A phenylalanine in a helix, followed by a leucine, a valine and a cysteine, marks the site studied here on the tRNA(fMet)-specific endonuclease VapC from an unclassified Candidatus Hydrogenedentes. Binding was never measured; all structures and effects came from a structure prediction model.

Target sequence: MKAIDTNVLVRFLVCDDADMTERARCLFEQARDKSEPLLIPTLVLLETLWVLRSSYAFSRDTIIESVKQLLVLPSVTFESYGLVRAFIHEATSASTDLADIIIGLQAKTAGAETTMTFDSKAAKSVLFTMMPL

Starting minibinder, 67 residues: SEIEEEIVAVAKAPPEERAEMFRRLKRKYGKSARELRRIAYKTLHKHKVLAVGMHEVADEEIKKEEQ

This is the structural model for those sequences.
């Protein structure tokens, strides 16, 4: 089983370079055809969400929809499907930044009660707790 | 343009509708699946639409045409 990095995933999603897009598409097609899915690590998912928003200015809804579509692709597997399903649920039902949702969910998976933050927007999520004054 | 709007519509369509929509575009514009895929990738990038749904439908049509 092979994993992919952020650049490979971004080229597959964004298609902004003809050569790299074709190479990424071929990798995904081979993974599907051989029934050997490509692993998307949680760190790669997190970085991809950042890149899509910060570098490419994709909308929140577009990014969420793309993750939903990735979740059901036979060519990919995730480090934690439970985390990805929980992410989709939180991202759809709240306004919390997408990267923060991943951070908060990963912390809970690791056994944390909460994630402390200075960000008042993140603290609106039950995953986070505002730093005390 | 009209072709660009129709390509965006394919990428945003429910999965079960995409294949027929893609085939209709091939016929309407007289393009092979490979030619239409190349145009689609440029279009989706230009319009800030992610290409996940386009990959599978285009690849399947290309296989049919080249096999």

The first variant put leucine in place of the binder's Ile3 and proline in place of Val52. Neither old residue had assignable contacts, since the starting design could not be placed reliably on the target. The variant scored far above it and became the running best. Pro52, in helix 4, nestled against the target's Phe12, Leu13, Ser66, Gln69 and Leu70, while Leu3, in helix 1, made no lasting contact. The compact ring plausibly suited this largely nonpolar patch, although the replacements were not tested separately.

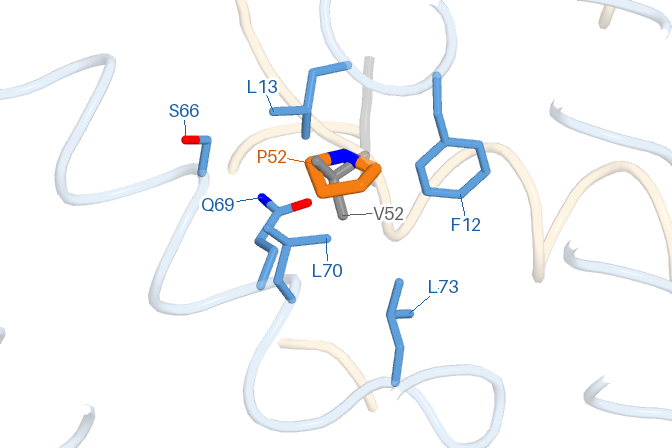
Proline (orange) in place of Val52 (gray), with target residues including Phe12, Leu13 and Leu70 in blue. Dashes in these pictures mark polar contacts in a single prediction; some don't hold up in repeat predictions, and the text doesn't count them.

Next came glutamate in place of Arg27 in helix 2, with alanine in place of Gly53 and leucine in place of Met54 in helix 4. Only Gly53 had engaged the target, through a backbone hydrogen bond to Gln69. The predicted effect was positive, and all three were kept. Ala53 retained that bond and also packed against Gln69; its methyl group may have contributed both contact and helix stability.

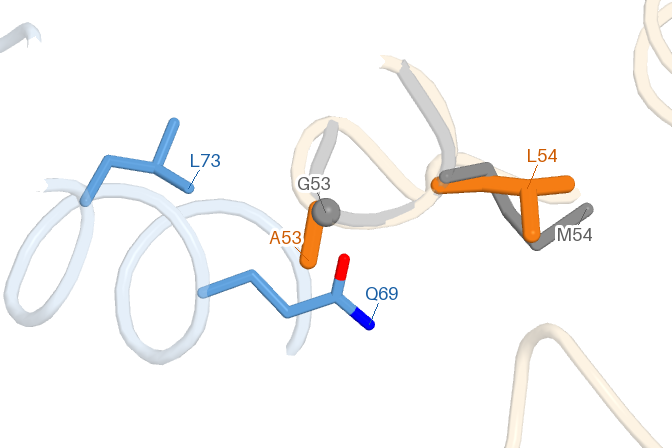
Alanine in place of Gly53 and leucine in place of Met54, with target Gln69 and Leu73.

Proline in place of His45 changed a helix 3 residue that had rested on the target's Asp16. This variant ranked worse and was dropped. The proline touched target Cys15 instead, and the binder's Glu56 shifted its packing from target Arg32 to Pro74. Lacking an amide hydrogen, proline may have distorted the helix.

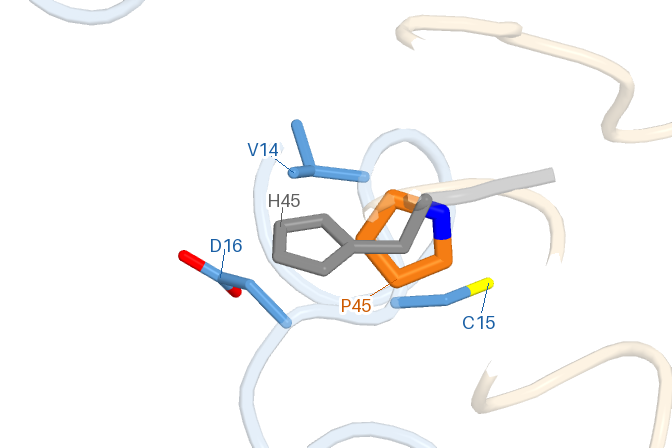
Proline in place of His45, with target Val14, Cys15 and Asp16.

Tyrosine in place of Pro52 altered the residue lying against the target's Phe12, Leu13, Ser66, Gln69 and Leu70. The variant was predicted to bind far worse than the running best. No dependable arrangement of the complex emerged, perhaps because the large aromatic ring did not fit.

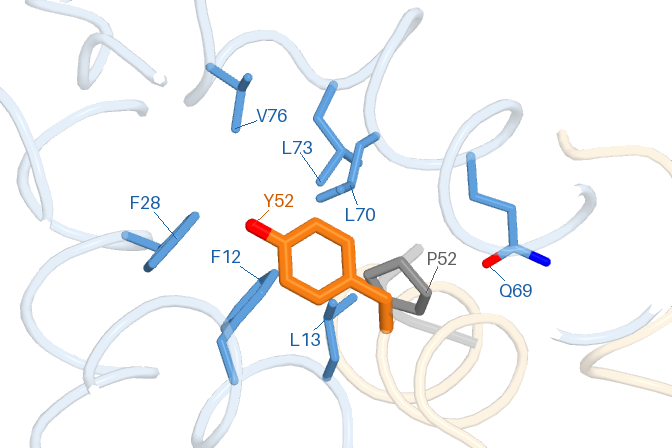
Tyrosine in place of Pro52, overlaid on the earlier design's pose, with target Phe12, Phe28 and Leu70.

Another variant combined valine in place of Arg18, asparagine in place of Asp59 and histidine in place of Lys63. Arg18 had grazed the target's Glu65 and Gln69, while Asp59 and Lys63, in helix 4, had formed salt bridges with its Arg25 and Asp33, respectively. The ranking hardly moved, and none was kept. Val18 lost touch, Asn59 still packed against Arg25, and His63 hydrogen-bonded to target Glu29. Relief of the repulsion between Asp59 and Glu29 may have offset the lost bridges.

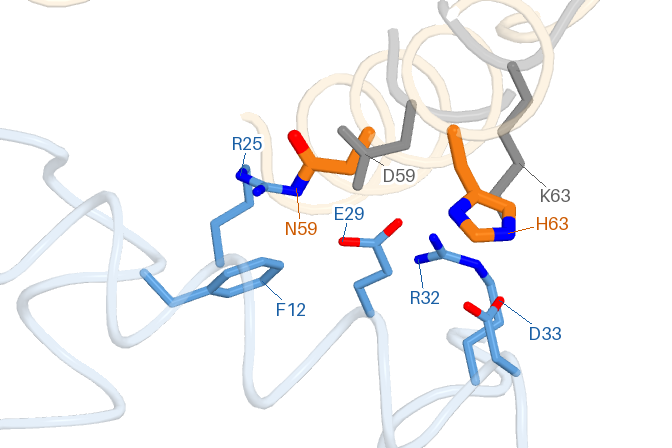
Asparagine in place of Asp59 and histidine in place of Lys63, with target Arg25, Glu29 and Asp33.

Glycine was then tried in place of Ala51, a loop residue that only brushed the target's Gln69. It scored far below the running best. Glycine lightly touched target Leu13 and Gln69, and helix 3 even gained contacts, so the interface did not explain the drop. The loop may have become too flexible.

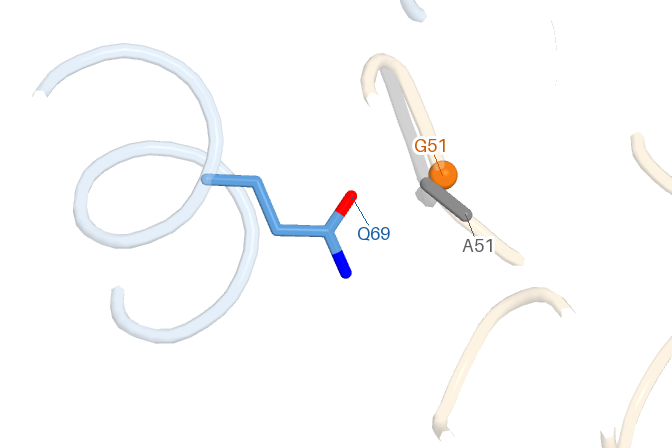
Glycine in place of Ala51, with target Gln69.

Glutamate in place of Asp59 lengthened the acid that paired with the target's Arg25 near Glu29. The predicted effect was strongly negative. Glu59 lost Arg25 and lay against Glu29, probably leaving repulsion without a compensating salt bridge.

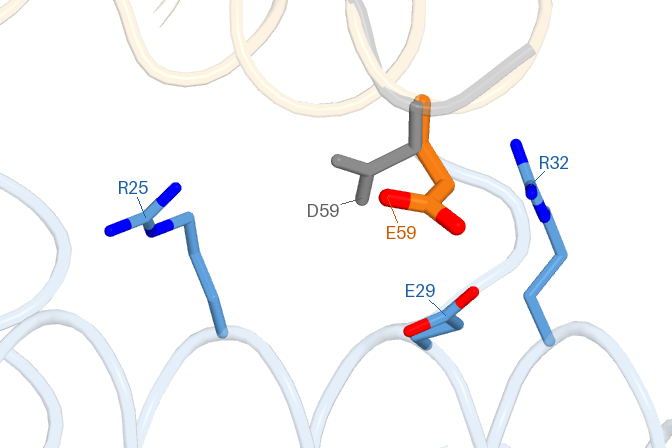
Glutamate in place of Asp59, with target Arg25, Glu29 and Arg32.

In helix 4, glutamine went in place of His55, which had packed against the target's Phe12 and hydrogen-bonded to its backbone. The variant underperformed badly in silico. Glutamine preserved both interactions, so the contacts offered no clear cause, though the rigid, flat imidazole may have fitted better.

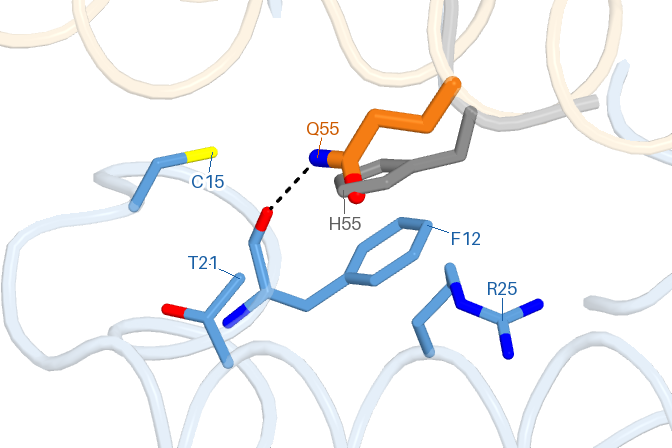
Glutamine in place of His55, with target Phe12, Cys15 and Arg25.

Isoleucine in place of Leu50 came with glycine in place of Glu60. From its loop, Leu50 had contacted the target's Leu13, Val14, Leu52, Phe58, Thr62 and Ser66; Glu60 had formed a salt bridge with its Arg32. The pair ranked far worse. Ile50 missed Val14, the bridge vanished, and the binder's Pro52 left Ser66. Altered branching, lost charge or a helix loosened by glycine could each have been responsible.

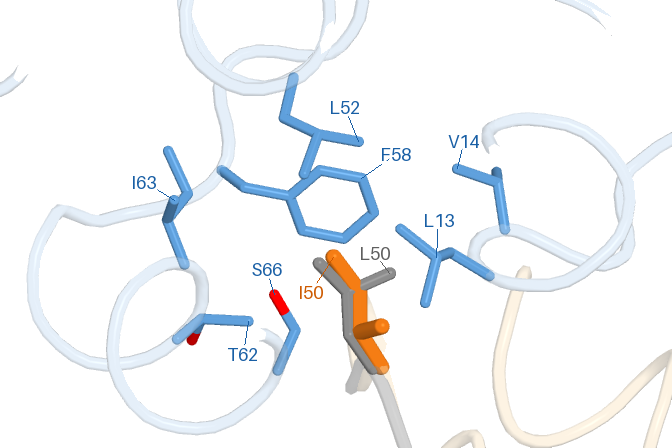
Isoleucine in place of Leu50, with target Leu13, Val14 and Phe58.

Isoleucine in place of Ala58 enlarged a helix 4 residue that had no persistent target contact. This variant was predicted to bind better and became the running best. Ile58 also stayed off the target, but the binder's His45 and Glu56 gained packing against target Cys15 and Pro74, respectively. Better packing within the binder may have adjusted its helices.

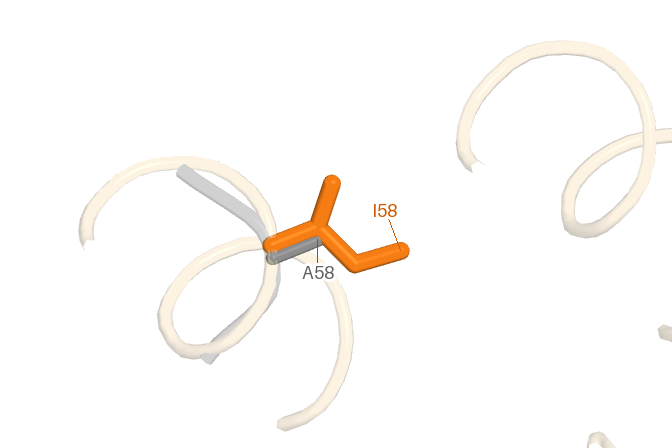
Isoleucine in place of Ala58, with no target residue near enough to draw.

The next variant carried arginine in place of Tyr41 and serine in place of Asp59. Tyr41, in helix 3, had lain against the target's Cys15, Thr21 and Glu22 and hydrogen-bonded to Glu22 and Arg25, the partner of Asp59. It scored about level with the running best, which stood. Arg41 bonded to the Cys15 backbone and touched target Ala18 and Thr21, while Ser59 hydrogen-bonded to Arg25, apparently an even exchange of polar interactions.

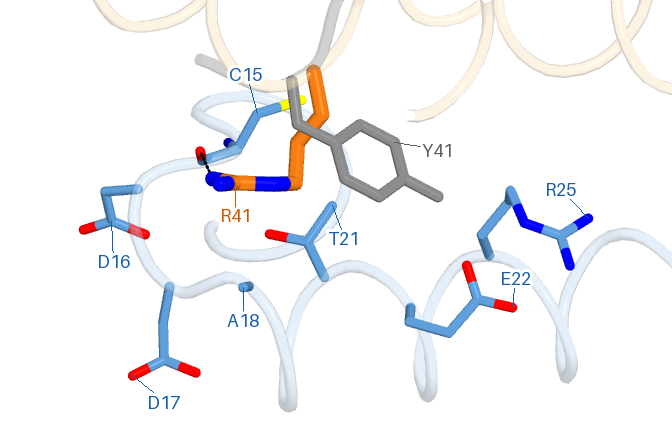
Arginine in place of Tyr41, with target Cys15, Ala18 and Thr21.

Glutamate in place of Ile62 put a charge at a helix 4 position without a steady partner on the target. It outperformed the running best in silico and was carried forward. The contacts did not show why: Glu62 found no partner, and the binder's Arg37 lost a salt bridge to target Glu22 while His45 left target Cys15. A polar residue may simply have suited this part of the binder.

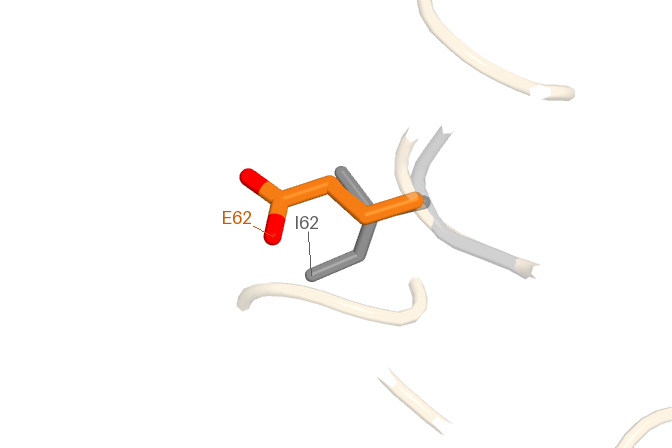
Glutamate in place of Ile62, with no target residue close enough to show.

Alanine was put in place of both Leu50, which occupied the nonpolar patch around target Leu13 and Phe58, and Lys63, which paired with target Asp33. The predicted effect was negative. Ala50 reached only Leu13 and Phe58, and Ala63 made no stable contact, so lost packing, the lost salt bridge or both probably mattered.

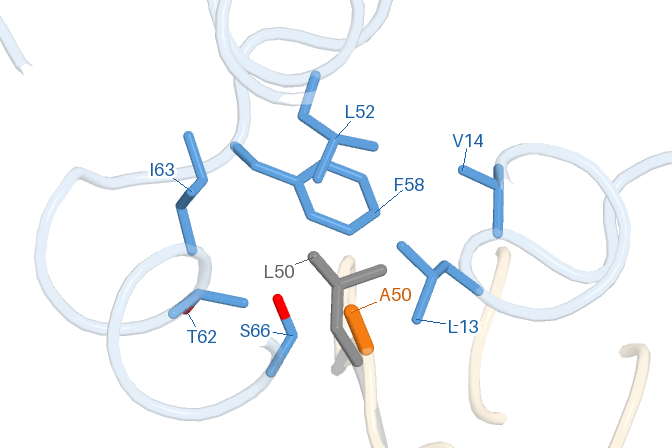
Alanine in place of Leu50, with target Leu13, Val14 and Phe58.

Isoleucine in place of Val57 added a carbon to a helix 4 residue with no regular target contact. The variant ranked about the same and was not adopted. Ile57 likewise stayed clear of the target, which presumably made the extra bulk immaterial.

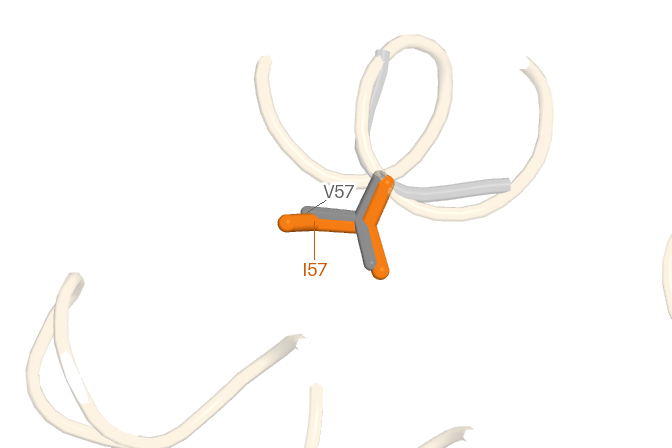
Isoleucine in place of Val57, with no target residue within drawing range.

Phenylalanine in place of Tyr41 was combined with methionine in place of Leu54 and arginine in place of Lys63. On the target, Tyr41 had touched Cys15 and Thr21 and hydrogen-bonded to Glu22, Leu54 had skimmed Gln69, and Lys63 had paired with Asp33. The combination scored below the running best. Phe41 kept the packing without the hydrogen bond, and Met54 made no lasting contact. Arg63 bridged target Glu29 and Asp33 but approached the like-charged Arg32. The missing hydroxyl or this repulsion may have contributed, though neither was isolated.

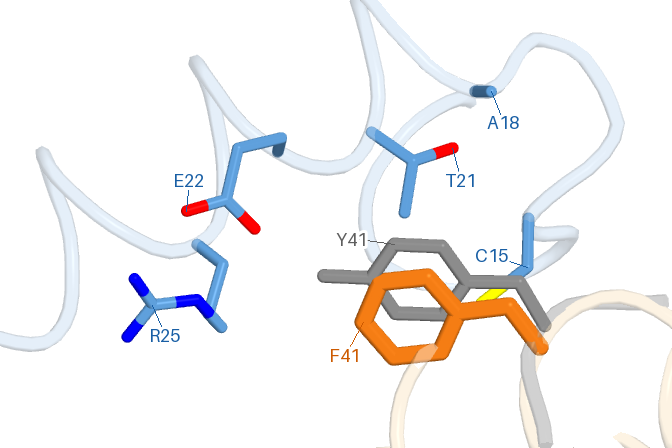
Phenylalanine in place of Tyr41, with target Cys15, Thr21 and Glu22.

Threonine in place of Tyr41, isoleucine in place of Leu50 and leucine in place of Lys63 changed the binder's contacts around target Thr21, Leu13 and Asp33, respectively. The variant was predicted to bind far worse. Thr41 retained only target Cys15, and Leu63 lost the salt bridge. Again Ile50 missed target Val14 and Pro52 left target Ser66, suggesting, without proving, that isoleucine fitted poorly.

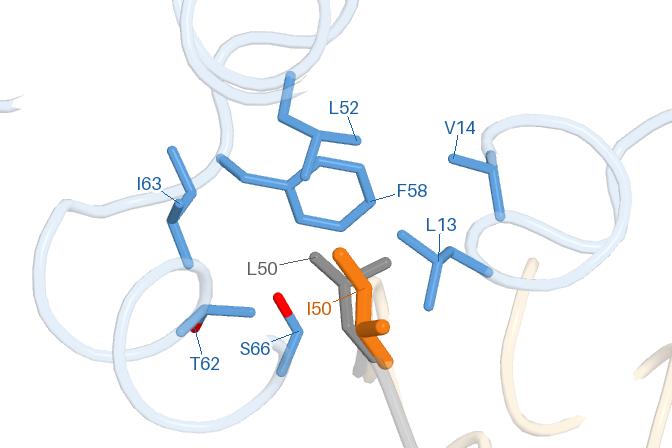
Isoleucine in place of Leu50, with target Val14, Phe58 and Ser66.

The best design overall was the variant that introduced Glu62, which also carried Leu3, Glu27, Pro52, Ala53, Leu54 and Ile58. It ranked far better than the start, with a confidently predicted interface.

Its sequence: SELEEEIVAVAKAPPEERAEMFRRLKEKYGKSARELRRIAYKTLHKHKVLAPALHEVIDEEEKKEEQ

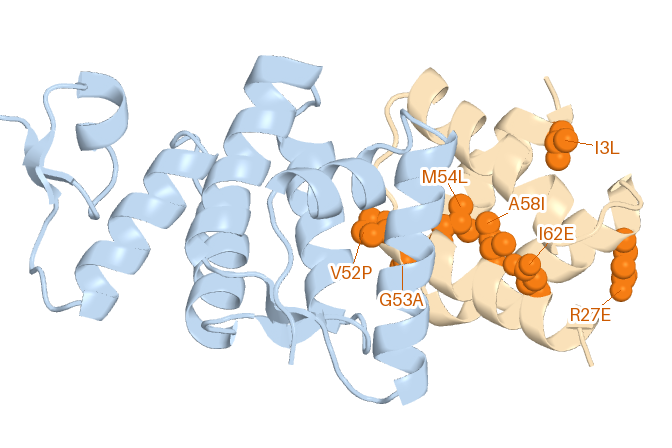
The final complex, with the target pale blue, the binder pale orange and side chains differing from the start as orange spheres.

The predictions favored a binder with leucine at 50 and a compact proline at 52 on the nonpolar surface around target Phe12, Leu13 and Phe58, supported by Ala51 in the loop, Ala53 against target Gln69 and His55 at the Phe12 backbone. Beside this core, they favored a residue at 41 able both to pack and to hydrogen-bond near target Cys15. The binder's Asp59 met target Arg25, Glu56 and Glu60 met Arg32, and Lys63 met Asp33, although small neutral polar residues at 59 were tolerated in combinations. Away from the interface, isoleucine at 58 and glutamate at 62 each helped.

The predictions disfavored proline at 45, glycine at 51, tyrosine at 52, glutamine at 55 and the longer acid at 59. Every variant that replaced Leu50 also ranked worse, though each carried other replacements.